The target is a resolvase/invertase-type recombinase catalytic domain-containing protein from Eubacteriales.

Target sequence (possibly a single domain): MKNSIKQQGNRVWIYCRVDCLDDMALKFQQEQMAEYARKQGWEVIGITAEQESGLDFNRKGLKEIMEAVKAERVDIVLAKSVCRIGRDVYKTMECVEWMNRYGVKLISADNGEVDFKPANDIIGFMMTV

Starting nanobody, numbered sequentially along the chain: EVQLVESGGGLVQPGGSLRLSCTTSTSISSLDSMGWYRQAPGKQRELVASISSDGSTKYADSMKGRFTISRDNARNTVFLEMNNLTTEDTAVYYCNAQERRSPTVLLYYWGQGTQVTVSS

Predicted starting complex, target first:
């Protein structure tokens, strides 16, 4: 039973980001997300934590998440909020759609599962976030 | 990839003692920390004890004085000595290890868990 639960859709990679040099804020975000995952019964398999701008979609931590997703060992990417992924709605949507193609969900602890509507509904995303 | 194997669980009477073991497939001196978590039915998983690479330890408040974490680097094994057990200690106990892959990435590894049951 327990092995099946750990192997079926519950492997989580935590992503944490702050814009400024603040090790305590970043550490607190990591602790919050680990506690959230624990409450869900999810198995954390890694944490990426960085101090970078949410406008830089070429940042090292985001690339590391992409590599983890490609390796197909991740079921969920967990962040405190959608803006941890980025502060550009269209680029963030592209990241989430890319994760979904690999069968990976983005879950926001503040807002729940992030689910962009297909194609022509960017306004729909803005209304649901 | 680090593999963790727990052993030492079982049935014990209240007031009894058990020693859990967790053996790693890699040198435990190369890991940032190792520790034990537990999860009772219907409850969330909670930290029991951890030991860092420098030997420093951390215990959940409710376990202080009753539980002791230690390690044997030569055998790549971490132990949890549990004394004065009560029925509230009944849970699955999981070994955890953490490995820093880079300045930004920390990997977590989990064992499959070992059942501890305290009942008369």
């Amino acid at each position: 039973m327990k092995n099946s639960i750990k192997q079926q859709g519950n492997r989580v990679w935590i992503y944490c980001r702050v814009d400024c040099l603040d090790d305590m804020a970043l550490k607190f975000q990591q602790e919050q997300m680990a506690e959230y995952a624990r409450k869900q019964g999810w198995e954390v398999i890694g944490i990426t934590a960085e101090q970078e701008s949410g406008l830089d979609f070429n940042r090292k931590g985001l690339k590391e998440i992409m590599e983890a997703v490609k390796a197909e060992r991740v079921d969920i990417v967990l962040a405190k909020s959608v803006c941890r992924i980025g502060r550009d709605v269209y680029k963030t949507m592209e990241c989430v759609e890319w994760m979904n193609r690999y069968g990976v969900k983005l879950i926001s602890a503040d807002n729940g599962e992030v689910d962009f509507k297909p194609a022509n509904d960017i306004i729909g995303f803005m209304m649901t976030v | 990839e680090v593999q963790l194997v727990e052993s030492g669980g079982g049935l014990v009477q209240p007031g009894g003692s058990l020693r859990l073991s967790c053996t790693t497939s890699t040198s435990i001196s190369s890991l940032d920390s190792m520790g034990w978590y537990r999860q009772a039915p219907g409850k969330q998983r909670e930290l029991v004890a951890s030991i860092s690479s420098d030997g420093s330890t951390k215990y959940a408040d409710s376990m202080k004085g009753r539980f002791t974490i230690s390690r044997d680097n030569a055998r790549n094994t971490v132990f949890l000595e549990m004394n004065n057990l009560t029925t509230e200690d009944t849970a699955v106990y999981y070994c955890n290890a953490q490995e820093r892959r880079s300045p930004t990435v920390l990997l977590y590894y989990w064992g499959q868990g070992t059942q501890v049951t305290v009942s008369s």

All structures and effects described here are computational predictions of the binding interface, not measurements.

The first mutant changes Val105 to Glu in the binder's CDR3 loop, where the valine packs against the target's Trp13 and Glu64. The modelled interaction gets much weaker. No reliable binding mode emerges, probably because the edit places a negative charge beside Glu64 and removes a nonpolar partner for Trp13.

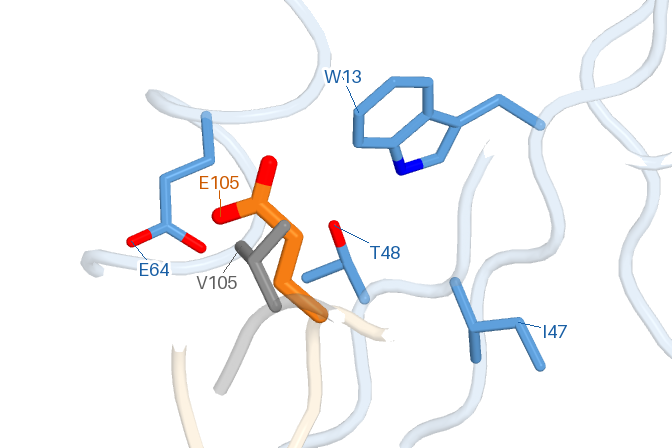
Val105 to Glu, overlaid on the parent's pose near target Trp13, Ile47, Thr48 and Glu64, with the old side chain gray, the new one orange and target residues blue. These views use one predicted model apiece and draw its polar contacts as dashes; some don't hold up in repeat predictions, and the text doesn't count them.

Leu106 to Gly alters a CDR3 residue whose backbone hydrogen-bonds to that of Ile47, in a target strand. This greatly weakens the modelled interaction, and the binder's placement becomes uncertain. Glycine can form the same backbone bond, but its flexibility may make the required extended conformation harder to hold.

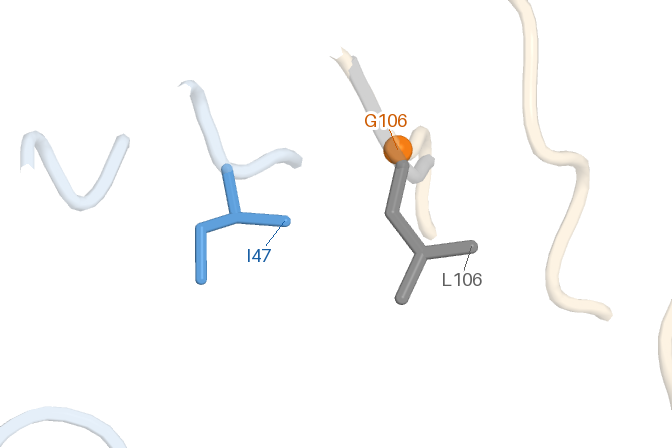
Leu106 to Gly, beside target Ile47.

The next mutant combines Thr104 to Ala with Val105 to Ala. In CDR3, Thr104 pairs with the backbone of target Ala49 and hydrogen-bonds to Glu64, while Val105 rests on Trp13 and Glu64. The modelled interaction is far weaker, with no dependable docking. Alanine offers neither a hydroxyl nor much packing surface, though the two edits cannot be judged separately.

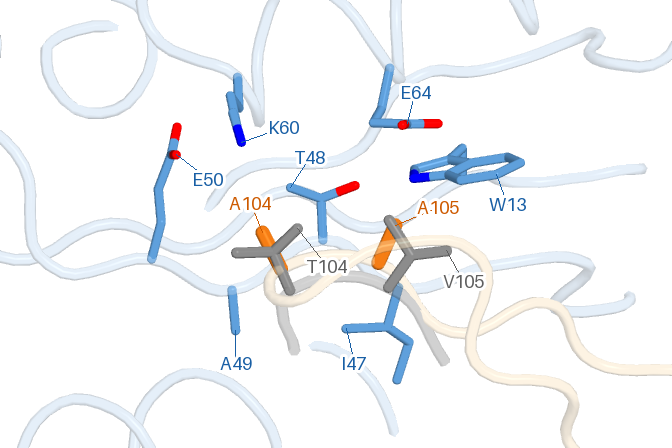
Thr104 to Ala and Val105 to Ala, near target Trp13, Ala49 and Glu64.

Leu106 to Phe puts an aromatic ring on the residue paired with the target's Ile47 backbone. The modelled interaction weakens sharply, and the complex cannot be placed with confidence. The leucine's only contact is through its backbone, so lost packing is no obvious explanation; a rigid, bulky ring may simply fit poorly.

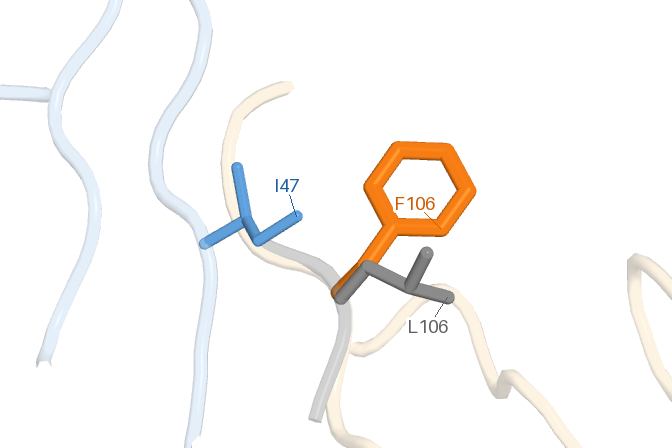
Leu106 to Phe, beside target Ile47.

Thr104 to Asn and Leu106 to Met are made together, at the residues paired with target Ala49 and Ile47; the threonine also hydrogen-bonds to Glu64. The modelled interaction gets stronger, and this mutant replaces the starting design as the parent sequence. Both backbone pairings persist, position 104 gives up its bond to Glu64, and the binder's framework Gln44 gains a hydrogen bond to the backbone of target Lys39. The binder may settle slightly differently, but neither edit can be credited alone.

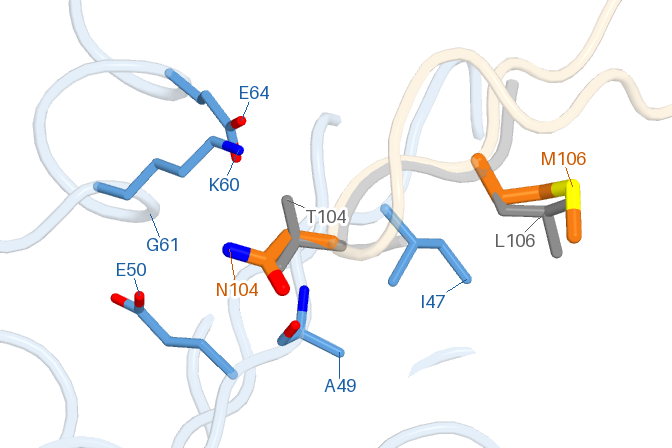
Thr104 to Asn and Leu106 to Met, near target Ile47, Ala49 and Glu64.

Further along CDR3, Tyr108 to Thr shortens a residue that packs against target Val44, Ile45 and Ile47 and pairs with the Ile45 backbone. A much weaker modelled interaction follows, with no well-defined arrangement of the two chains. Threonine is probably too small and polar to cover this hydrophobic patch.

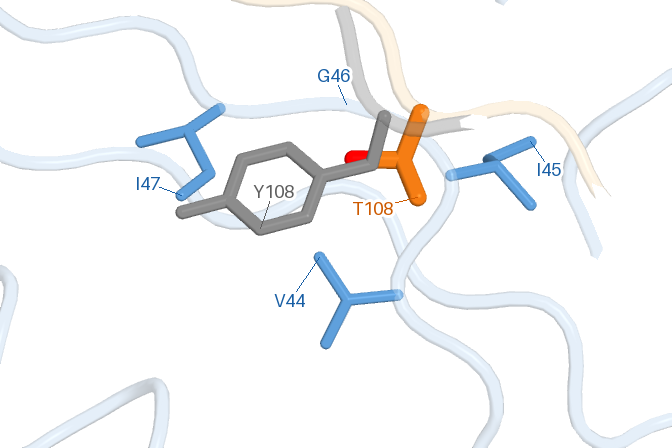
Tyr108 to Thr, with target Val44, Ile45, Gly46 and Ile47.

Val105 to Ile enlarges a side chain that, in the current parent sequence, touches target Trp13, Thr48 and Glu64. The modelled interaction gets weaker. Isoleucine still meets Trp13 and Glu64 but loses Thr48, suggesting that the site has little room for an extra carbon.

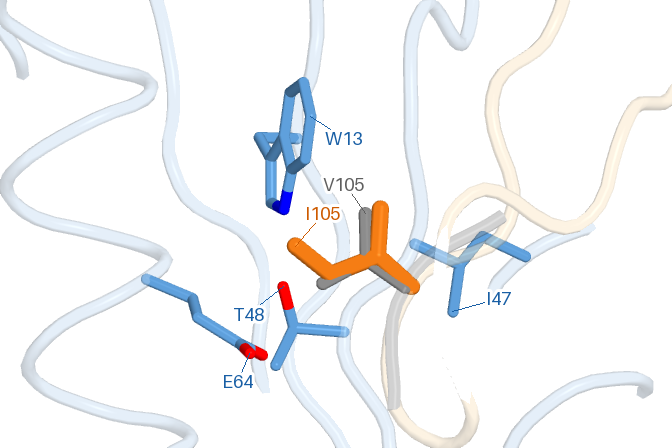
Val105 to Ile, among target Trp13, Ile47, Thr48 and Glu64.

Val105 to Leu moves the branch point outward in the same space between target Trp13, Thr48 and Glu64. Here too the modelled interaction weakens. Leucine touches only Trp13, and the binder's Ser102 loses the hydrogen bond it makes to Glu64 in the parent sequence. The longer side chain plausibly holds the loop away from the helix carrying Glu64.

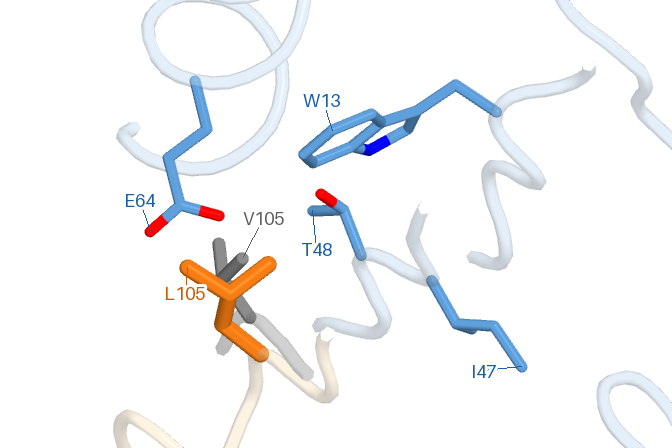
Val105 to Leu, among target Trp13, Ile47, Thr48 and Glu64.

Another mutant carries Asn104 to Tyr and Met106 to Tyr, at the binder residues whose backbones bond to target Ala49 and Ile47. The modelled interaction is much weaker, and no trustworthy complex results. The rings may crowd the paired strands, in keeping with phenylalanine at 106, although either edit could be responsible.

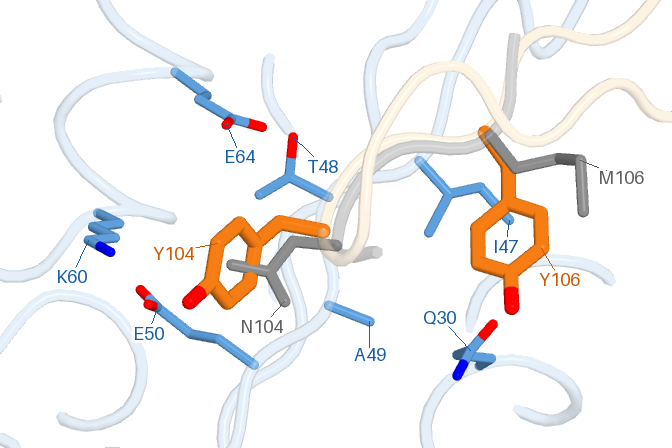
Asn104 to Tyr and Met106 to Tyr, along target Ile47, Thr48, Ala49 and Glu50.

Tyr108 to Leu puts an aliphatic side chain in place of the ring lying on target Val44, Ile45 and Ile47. The modelled interaction strengthens, and the edit joins the parent sequence. Leucine keeps that packing and the Ile45 backbone bond and also reaches Gly46, while the binder's Gln44 loses its bond to Lys39. Leucine seems to fit the patch more closely than tyrosine while supplying the nonpolar bulk that threonine lacks.

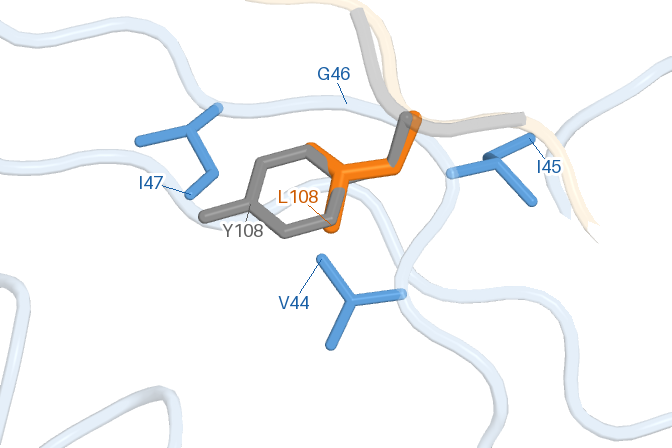
Tyr108 to Leu, with target Val44, Ile45, Gly46 and Ile47.

Arg101 to Leu changes a CDR3 residue with no consistent target contact. The result is a weaker modelled interaction. Leucine makes no lasting contact either, but the binder's Val105 stops packing against target Trp13. The effect is presumably indirect, perhaps a change in loop shape.

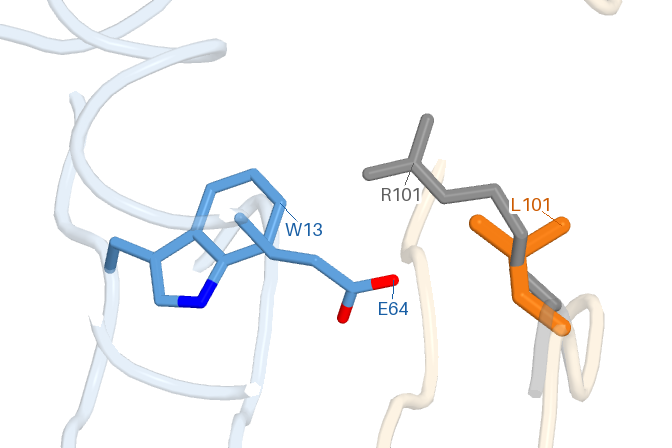
Arg101 to Leu, with target Trp13 and Glu64.

Met106 to Ile is paired with Leu108 to His. The methionine bonds to the target's Ile47 backbone, and the leucine covers Val44 through Ile47 while pairing with Ile45. The modelled interaction gets far weaker. Both backbone bonds survive and the binder's Gln44 regains its bond to Lys39, but His108 packs only on Val44 and Ile45. A polar ring probably suits this patch poorly, though branching at 106 may also contribute.

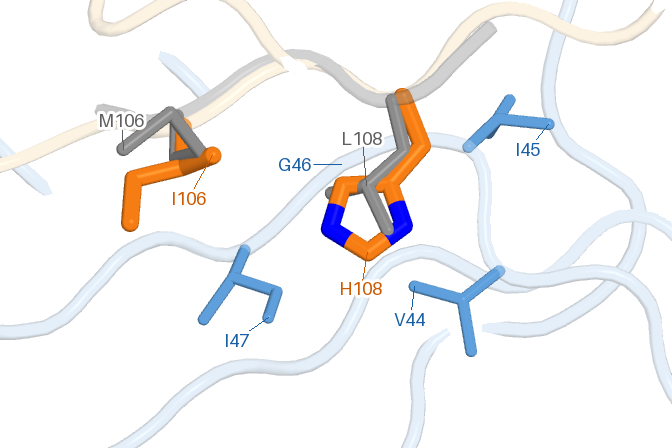
Met106 to Ile and Leu108 to His, along target Val44, Ile45, Gly46 and Ile47.

Met106 to Gln introduces a polar side chain of similar length at the position paired with target Ile47. The modelled interaction is essentially unchanged, and the parent sequence keeps methionine. Glutamine preserves the backbone bond, which suggests that shape matters more here than hydrophobicity.

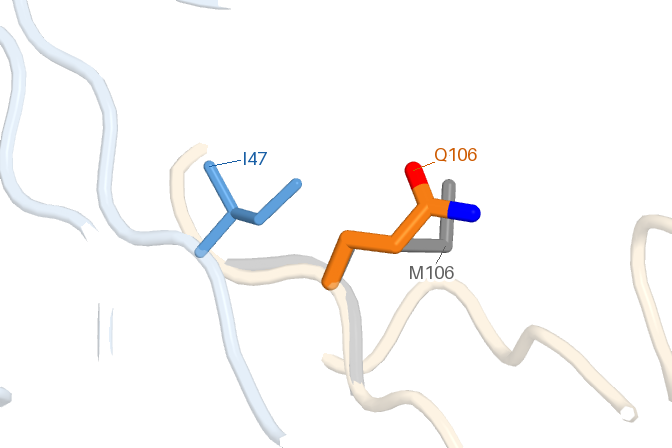
Met106 to Gln, beside target Ile47.

Val105 to Thr swaps a methyl for a hydroxyl in the side chain packed against target Trp13, Thr48 and Glu64. A stronger modelled interaction results, and the edit is carried into the parent sequence. Threonine still packs on Trp13 and now hydrogen-bonds to Thr48 and Glu64. It appears to match a partly polar site while retaining valine's compact shape.

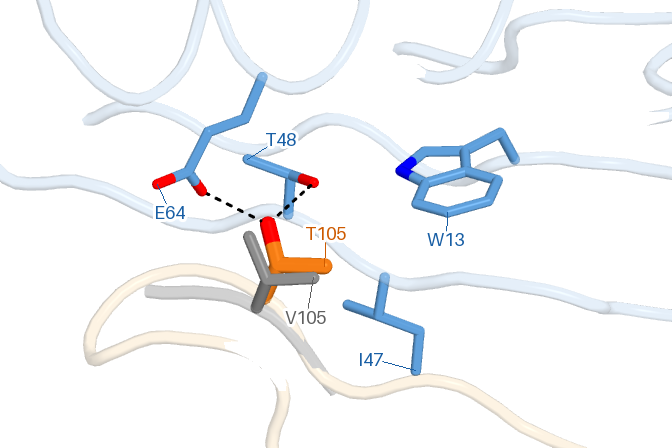
Val105 to Thr, among target Trp13, Ile47, Thr48 and Glu64.

Arg101 to Ala truncates the binder's arginine, which still has no steady partner on the target. The modelled interaction stays about the same, and the edit is not retained. Alanine likewise makes no regular contact. The positive charge thus seems dispensable, and the earlier loss may reflect leucine itself, although that mutant had valine at 105.

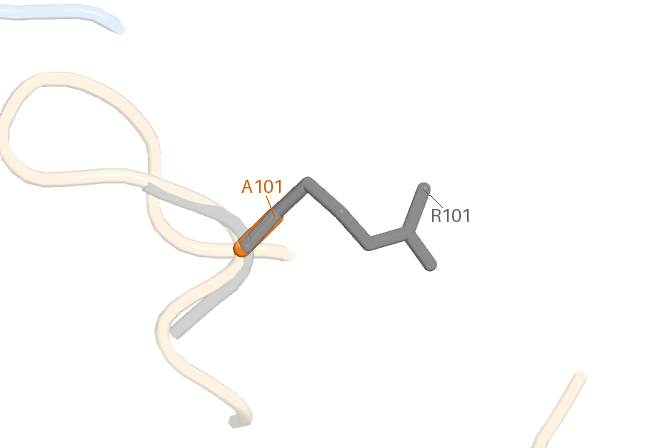
Arg101 to Ala, with no target residue close enough to be drawn.

Thr105 to Asp replaces the binder residue that rests on target Trp13 and hydrogen-bonds to Thr48 and Glu64. The modelled interaction becomes much weaker, leaving no credible bound pose. As with glutamate, repulsion from Glu64 is the likely cause, and aspartate also lacks threonine's hydrogen-bond donor and methyl group.

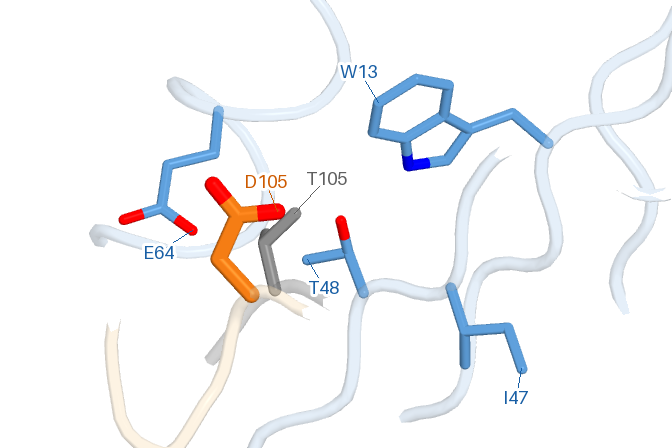
Thr105 to Asp, overlaid on the parent's pose near target Trp13, Ile47, Thr48 and Glu64.

The best design carries Thr104 to Asn, Val105 to Thr, Leu106 to Met and Tyr108 to Leu. Its interface is confidently predicted, and its modelled interaction is far stronger than that of the starting nanobody.

Final sequence: EVQLVESGGGLVQPGGSLRLSCTTSTSISSLDSMGWYRQAPGKQRELVASISSDGSTKYADSMKGRFTISRDNARNTVFLEMNNLTTEDTAVYYCNAQERRSPNTMLLYWGQGTQVTVSS

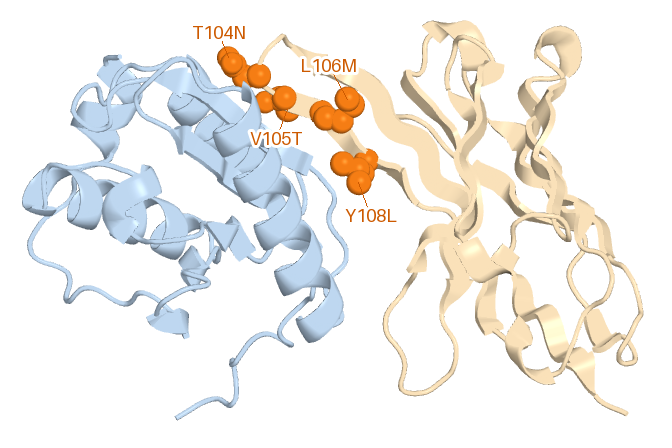
The final complex, with the target pale blue, the binder pale orange and side chains that differ from the start as orange spheres.

Against this target, the predictions favor a CDR3 that runs alongside target Ile45 to Ala49, with binder residues 104, 106 and 108 pairing through their backbones with Ala49, Ile47 and Ile45. Around this core, the binder's Ser102 hydrogen-bonds to Glu64 and Leu107 packs on Trp13. From the framework, Gln44 packs on target Lys39, Arg45 forms a salt bridge with Glu43, and Trp110 rests on Glu43 while bonding to the Val44 backbone. None of these supporting positions is tested by an edit.

The clearest predicted side-chain preferences are at binder positions 105 and 108. Position 105 favors a compact, uncharged residue, ideally threonine, which serves both the Trp13 ring and the polar Thr48 and Glu64; acidic and larger aliphatic residues are best avoided. Position 108 favors a sizeable hydrophobic residue over target Val44 to Ile47, with leucine ahead of tyrosine, threonine disfavored and histidine suspect. Position 106 accepts flexible methionine or glutamine, whereas glycine and phenylalanine are disfavored. Asparagine is compatible with position 104, though its own contribution is not isolated. Position 101 tolerates arginine or alanine, but leucine is predicted to weaken the interaction even without a steady target contact.